# Reshaping a minibinder for an Exiguobacterium protein

The target was an Activator of Hsp90 ATPase 1 family protein from Exiguobacterium.

Target sequence: MKDKTFRALYHIPPSFVEHPLQKRVLQSIGRTQESMVEVIFRVGGFGTYDVSTITFFERGIVLRHIERSDRSITEPFEFEYYEGEEAKQMRVAFHLLGTNWWPTVFEELEGVRTLDGTQWSLSVYTNGTLIHEHHGSNAFPSEWEHVTRLFGIA

Starting minibinder, 90 residues: SEEEKEEEDKEKLKKIKKLLKRMLKEVNELIEKKKRGEEITGREFARAYVYNLIFVYVADEEVVQKDEEAQKLVEKFTNAFIEFMKLQNQ

Co-folded model of the target and the binder:
Amino acid sequence: MKDKTFRALYHIPPSFVEHPLQKRVLQSIGRTQESMVEVIFRVGGFGTYDVSTITFFERGIVLRHIERSDRSITEPFEFEYYEGEEAKQMRVAFHLLGTNWWPTVFEELEGVRTLDGTQWSLSVYTNGTLIHEHHGSNAFPSEWEHVTRLFGIA
Amino acid sequence: SEEEKEEEDKEKLKKIKKLLKRMLKEVNELIEKKKRGEEITGREFARAYVYNLIFVYVADEEVVQKDEEAQKLVEKFTNAFIEFMKLQNQ
Repeated sequence: MKDKTFRALYHIPPSFVEHPLQKRVLQSIGRTQESMVEVIFRVGGFGTYDVSTITFFERGIVLRHIERSDRSITEPFEFEYYEGEEAKQMRVAFHLLGTNWWPTVFEELEGVRTLDGTQWSLSVYTNGTLIHEHHGSNAFPSEWEHVTRLFGIA
Repeated sequence: SEEEKEEEDKEKLKKIKKLLKRMLKEVNELIEKKKRGEEITGREFARAYVYNLIFVYVADEEVVQKDEEAQKLVEKFTNAFIEFMKLQNQ
């Protein structure tokens, strides 16, 4: 199965950082000494995905669990903010995932079929530019438990 | 039914407008704080940024795209957030 066909079957929605308004914001603020890294983690089943984001700023880290807009508009102020030692530990934890070395598509072993289960994607952006992305259906990186822990997904 | 959908859309739009006005007000308050020479805390910065993330989702709503007042709020918030970020980077 080709990568393009696999993604179409699971309908991975566009990232909010690729939104024209968000790109306008990022382009308008000009230069930065450090990149603003945004990591978007999508996990779920057919036609519905839950989105979790981690944004690494120079000053700290924001973690947010986002539901799709067609479900509800949640209280806009819910987020986790980390700085200091805890933020340092989160940066190390993310770095150790080594996502830039992951394959773009994680595939089940030949002869294995899972009829239901987990579809997921992870995308990494620097200042609104997609650097790398990964996805799978019932096929996971060995670091999977560290990913879900980092994003606060039980 | 079509009547239920219309009522749901009206309530959704009303909630979104209230949300946009609240986020815009709070970002404008941070802009005034910066203009007075006061420092923004890390959490205040994070809150403004989270507003921008939420804003992206609500700006894509069909009910928002069809409503003139909501579109004006979307533009005002975008411009306010850009101004805030520029002041923060000075």

The binder's second helix lay across a site that included the target's Phe16, Phe57, Arg64, Phe79 and Tyr81. Helix 1 met the target loop running through Ile73 and Phe77, while helix 4 rested against the target helix carrying Arg24, Val25 and Ile29.

Every structure and outcome here was computed, not measured. Each variant was compared with the working design, the best sequence up to that point.

## 1. Binder positions 19 and 89

The first variant put alanine in place of Leu19, which rested on the target's Pro76, and glycine in place of Asn89, which grazed target Ile29. Once these were introduced, the binder was predicted to be neither tighter nor weaker. Ala19 only brushed target Phe77 and Gly89 had no lasting partner, suggesting that the old contacts contributed little. Neither substitution was kept.

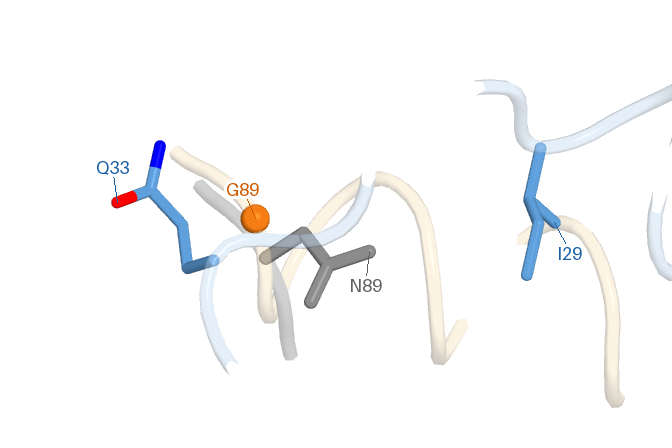
Glycine in place of Asn89 near target Ile29 and Gln33, with the old residue gray, the new one orange and the target's residues blue. The close-ups each come from a single predicted structure, whose polar contacts are dashed; the discussion ignores those that don't recur across predictions.

## 2. Binder positions 22 and 26

Helix 1 received methionine in place of Arg22 and valine in place of Glu26. Arg22 had formed a salt bridge with target Glu75 and touched target Phe77, while Glu26 had no regular contact. The predicted effect on binding was neutral, and the pair was dropped. Neither new residue engaged the target, so the salt bridge appeared dispensable.

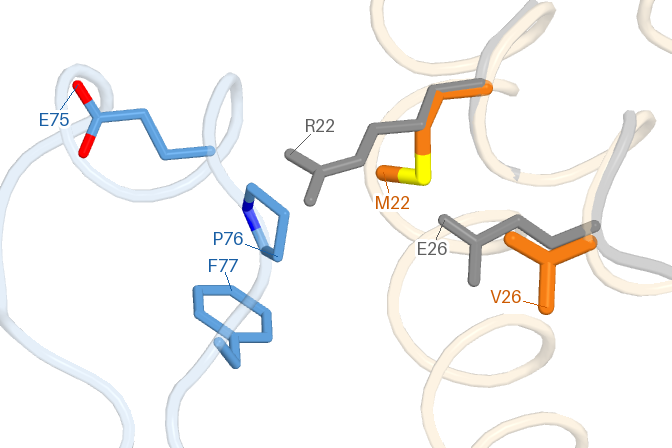
Methionine in place of Arg22 and valine in place of Glu26, with target Glu75, Pro76 and Phe77.

## 3. Binder positions 46 and 86

This variant carried glutamine in place of Ala46, which nestled against the target's Phe79 and Tyr81, and phenylalanine in place of Lys86, which skimmed target Ser28. Predicted binding was far weaker, and both were discarded. The variant could not be placed reliably on the target. Glutamine may have overfilled a space suited to alanine's methyl group, but neither substitution was tested alone.

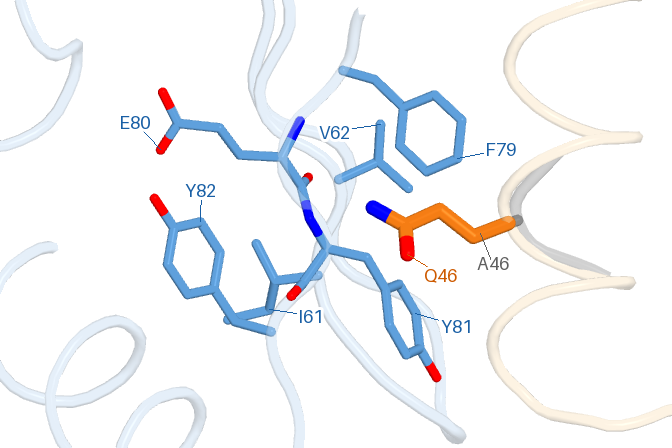
Glutamine in place of Ala46, overlaid on the working design's pose near target Val62, Phe79 and Tyr81.

## 4. Binder positions 49 and 82

Next came phenylalanine in place of Tyr49 and asparagine in place of Ile82. Tyr49 had touched the target's Met36, Thr55 and Phe57 and hydrogen-bonded to its Glu38, while Ile82 had lain against target Val25 and Ser28. With both present, computed binding stayed level, and neither was kept.

Phe49 met target Met36, Phe57 and Leu63, and Asn82 disengaged. The binder shifted, losing contacts with target Phe16, Leu21 and Gln22 but bringing its Phe45 against target Arg59. The contacts did not explain why these losses cost so little.

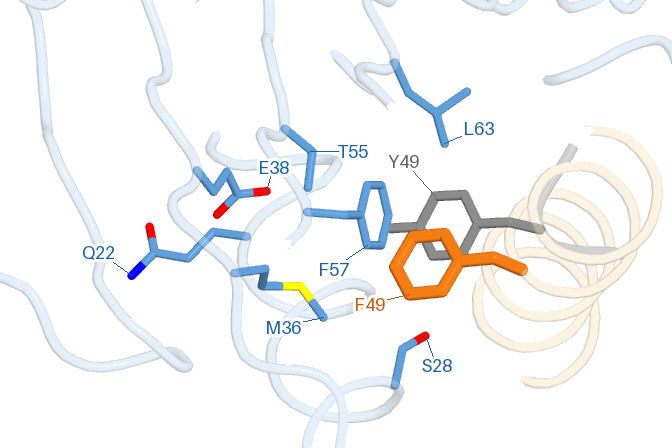
Phenylalanine in place of Tyr49, with target Met36, Glu38, Thr55, Phe57 and Leu63.

## 5. Binder positions 43 and 60

Helix 2 took lysine in place of Arg43, which lay on target Phe79 and Tyr81, and glycine in place of Asp60, which hydrogen-bonded to target His19. The modelled binder became neither tighter nor weaker, so the working design stood. Lys43 retained Tyr81, while binder positions 56 and 60 both lost His19, apparently a minor partner.

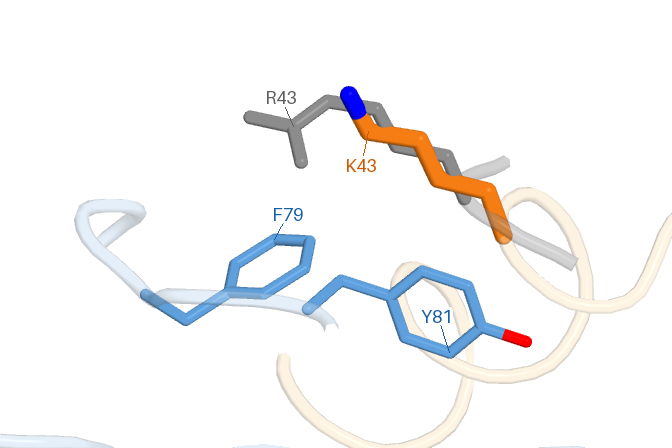
Lysine in place of Arg43 beside target Phe79 and Tyr81.

## 6. Binder position 53

The sole substitution was asparagine in place of Leu53, a helix 2 residue touching target Phe16. Its predicted effect on binding was favorable, and it entered the working design. Asn53 still touched Phe16, so no new contact accounted for the gain. A polar side chain may have better suited the nearby charges of target Glu38 and Arg64.

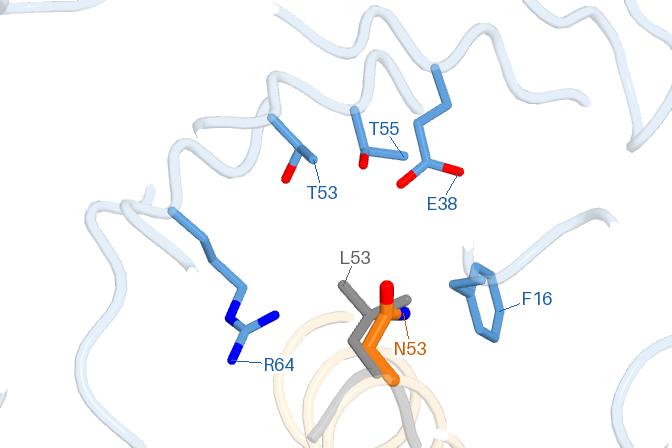
Asparagine in place of Leu53, with target Phe16, Glu38 and Arg64.

## 7. Binder positions 54 and 58

This variant placed glutamine in place of Ile54, by now resting on target Pro76 and Phe77, and isoleucine in place of Val58, which had no consistent target partner. Predicted binding was far stronger, and both were carried forward.

Gln54 preserved the packing and hydrogen-bonded to the backbone of target Ile73, Glu75 and Phe77, while Ile58 reached Ile73. The binder's Arg47 also bonded to the Phe77 backbone, and its Leu19 settled against the same loop. Glutamine's amide can both donate and accept hydrogen bonds, which probably suited this exposed backbone, though the gain belonged to the pair.

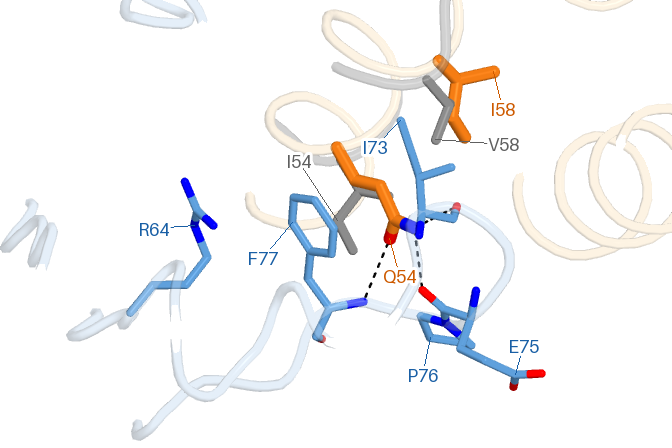
Glutamine in place of Ile54 and isoleucine in place of Val58, with target Ile73, Glu75, Pro76 and Phe77.

## 8. Binder positions 57 and 58

Phenylalanine in place of Tyr57 was paired with leucine in place of Ile58, the neighbor of target Ile73. Tyr57 had touched target Pro13, Phe16 and Phe77 and hydrogen-bonded to the backbone of target Pro14 and Phe16. With these in place, predicted binding held level, and neither was adopted.

Phe57 lost the hydrogen bonds but added target Ile66 and Glu67 to its contacts, and Leu58 still met Ile73. The extra packing may have offset the missing hydroxyl.

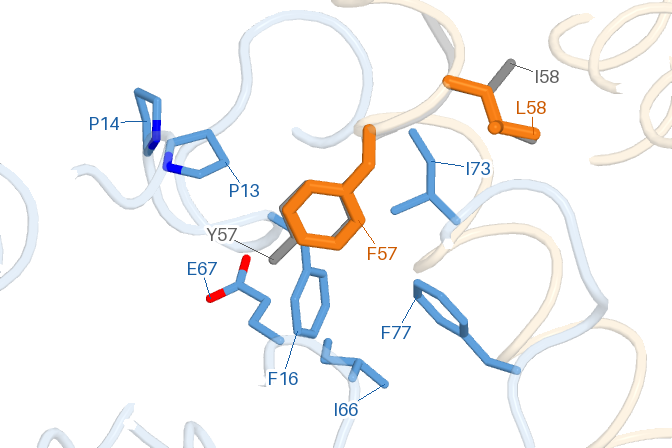
Phenylalanine in place of Tyr57 and leucine in place of Ile58, with target Pro13, Phe16, Ile66, Ile73 and Phe77.

## 9. Binder positions 53 and 55

Here the binder received glutamate in place of Asn53 and leucine in place of Phe55. Asn53 touched target Phe16 and by this stage hydrogen-bonded to target Arg64, while Phe55 leaned on target Leu21. Once both were introduced, the binder was predicted to be tighter, and they joined the working design.

Glu53 kept Phe16 and formed a salt bridge with Arg64, whereas Leu55 hardly reached Leu21. Charge pairing seemed the likelier cause, although it was not isolated.

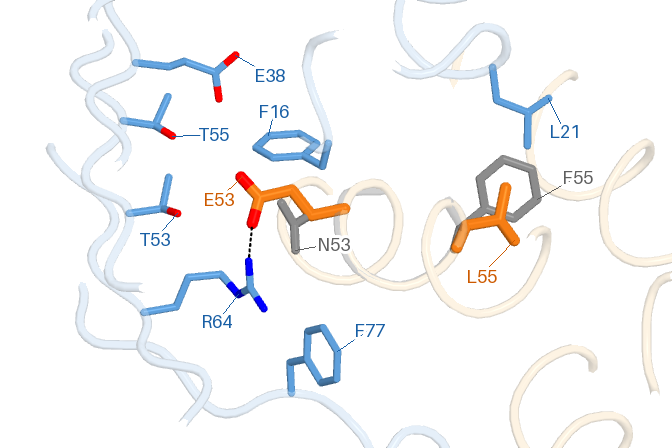
Glutamate in place of Asn53 and leucine in place of Phe55, with target Phe16, Leu21 and Arg64.

## 10. Binder position 45

Tyrosine in place of Phe45 added a hydroxyl to a ring that sat against target Phe57. The computed effect on binding was neutral, and Phe45 stayed. Tyr45 made the same contact, suggesting that either ring would serve.

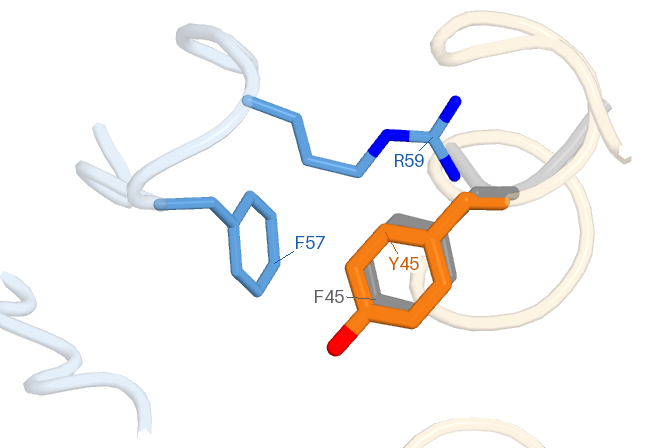
Tyrosine in place of Phe45 near target Phe57 and Arg59.

## 11. Binder positions 22 and 59

This variant had isoleucine in place of Arg22, now only grazing target Pro76, and valine in place of Ala59, which brushed target Leu21. Predicted binding was about the same, and neither was retained. Ile22 made no lasting contact, while Val59 and binder Leu55 closed against Leu21. More packing there seemed to offer little.

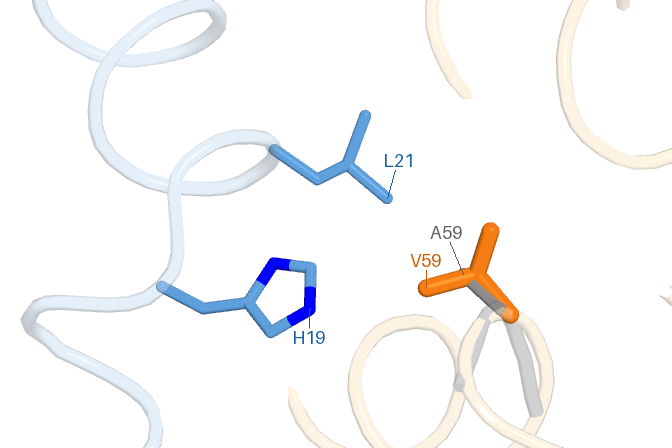
Valine in place of Ala59 near target His19 and Leu21.

## 12. Binder positions 56 and 82

The substitutions were proline in place of Val56, which touched target Phe16 and His19, and leucine in place of Ile82, which touched target Val25 and Ser28. With these present, predicted binding fell sharply, and both were rejected.

Pro56 kept its partners and added target Gln22, while Leu82 kept only Val25. Elsewhere, contacts with target Phe57, Ile73 and Arg24 were lost. Proline lacks the backbone hydrogen that helices rely on, so it may have distorted helix 2. Position 82 had tolerated asparagine earlier, but a cost from leucine could not be excluded.

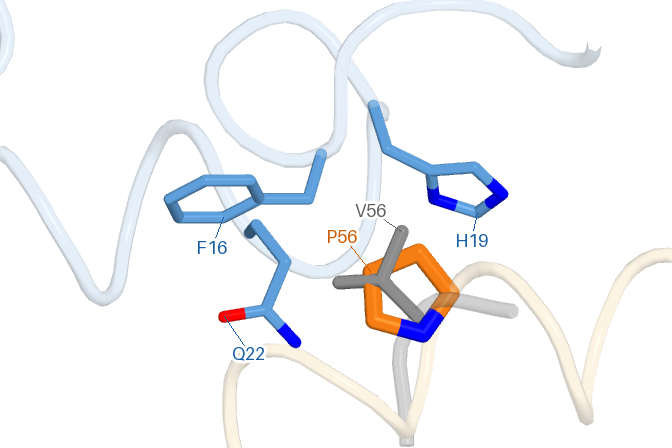
Proline in place of Val56, with target Phe16, His19 and Gln22.

## 13. Binder positions 47 and 54

Tyrosine in place of Arg47 came with phenylalanine in place of Gln54. Both old residues had hydrogen-bonded to the target loop's backbone, and Arg47 also lay on target Phe79. The modelled binder became weaker, so the working design was unchanged.

Tyr47 still touched Phe79, and Phe54 covered target Ile73, Glu75, Pro76 and Phe77, but neither bonded to the backbone. Aromatic packing apparently could not replace those polar interactions.

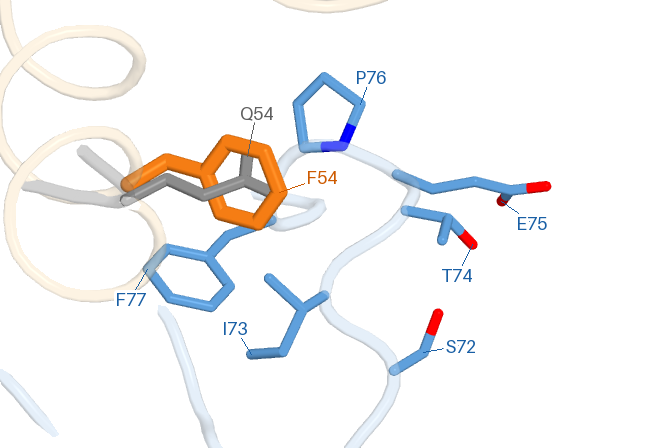
Phenylalanine in place of Gln54 beside the target loop from Ser72 to Phe77.

## 14. Binder position 43

Lysine in place of Arg43, the neighbor of target Phe79 and Tyr81, returned on its own. Its predicted effect was neutral, and arginine remained. Lys43 touched both rings, probably because either long side chain could supply the necessary hydrocarbon surface.

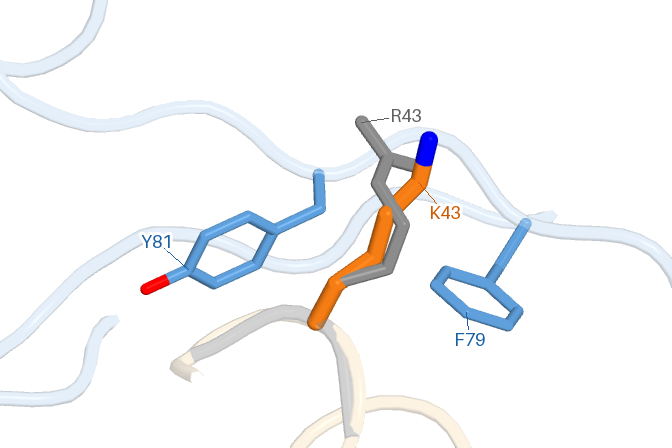
Lysine in place of Arg43, with target Phe79 and Tyr81.

## 15. Binder positions 54 and 79

This variant combined arginine in place of Gln54, which bonded to the backbone of target Ile73, Glu75 and Phe77, with aspartate in place of Asn79, which hydrogen-bonded to target Arg24. Predicted binding was weaker, and neither was kept.

Asp79 formed a salt bridge with Arg24. Arg54 bonded to the backbone of target Ser72 and Glu75, while binder Arg47 lost its bond to Phe77. Arginine's side chain is longer than glutamine's and only donates hydrogen bonds, so it may have fitted the loop less well, though aspartate could also have contributed.

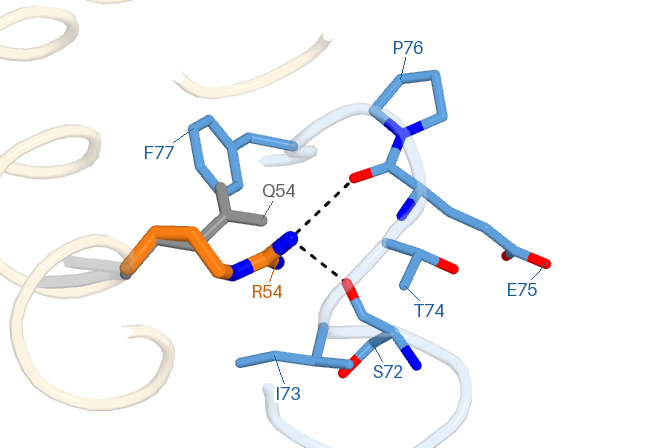
Arginine in place of Gln54 beside the target loop from Ser72 to Phe77.

## The resulting design

Variant 9 was the best overall, with predicted binding far stronger than at the start. It carried glutamate in place of Leu53, glutamine in place of Ile54, leucine in place of Phe55 and isoleucine in place of Val58.

Final sequence: SEEEKEEEDKEKLKKIKKLLKRMLKEVNELIEKKKRGEEITGREFARAYVYNEQLVYIADEEVVQKDEEAQKLVEKFTNAFIEFMKLQNQ

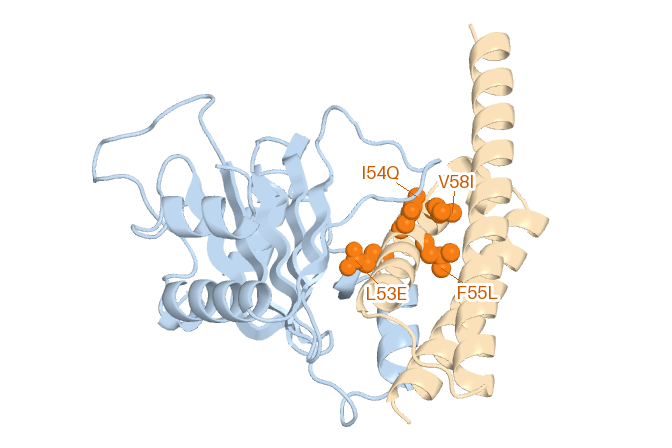
The final complex, with the target pale blue, the binder pale orange and side chains that differ from the start as orange spheres.

## What this target wants from a binder

The predictions favored an interface carried by helix 2, with polar residues set among its hydrophobic contacts. The preferred combination had glutamine at binder position 54 to bond with the target loop's backbone, supported by arginine at 47. Glutamate at 53 faced target Arg64, and isoleucine or leucine at 58 covered target Ile73.

Binder positions 45, 49 and 57 accepted either phenylalanine or tyrosine, and 43 accepted arginine or lysine. The substitutions tried in helix 1 made little predicted difference.

The predictions argued against a larger residue at binder position 46, proline within helix 2, and phenylalanine or arginine at 54. Each of those warnings came from a paired substitution and remains an inference.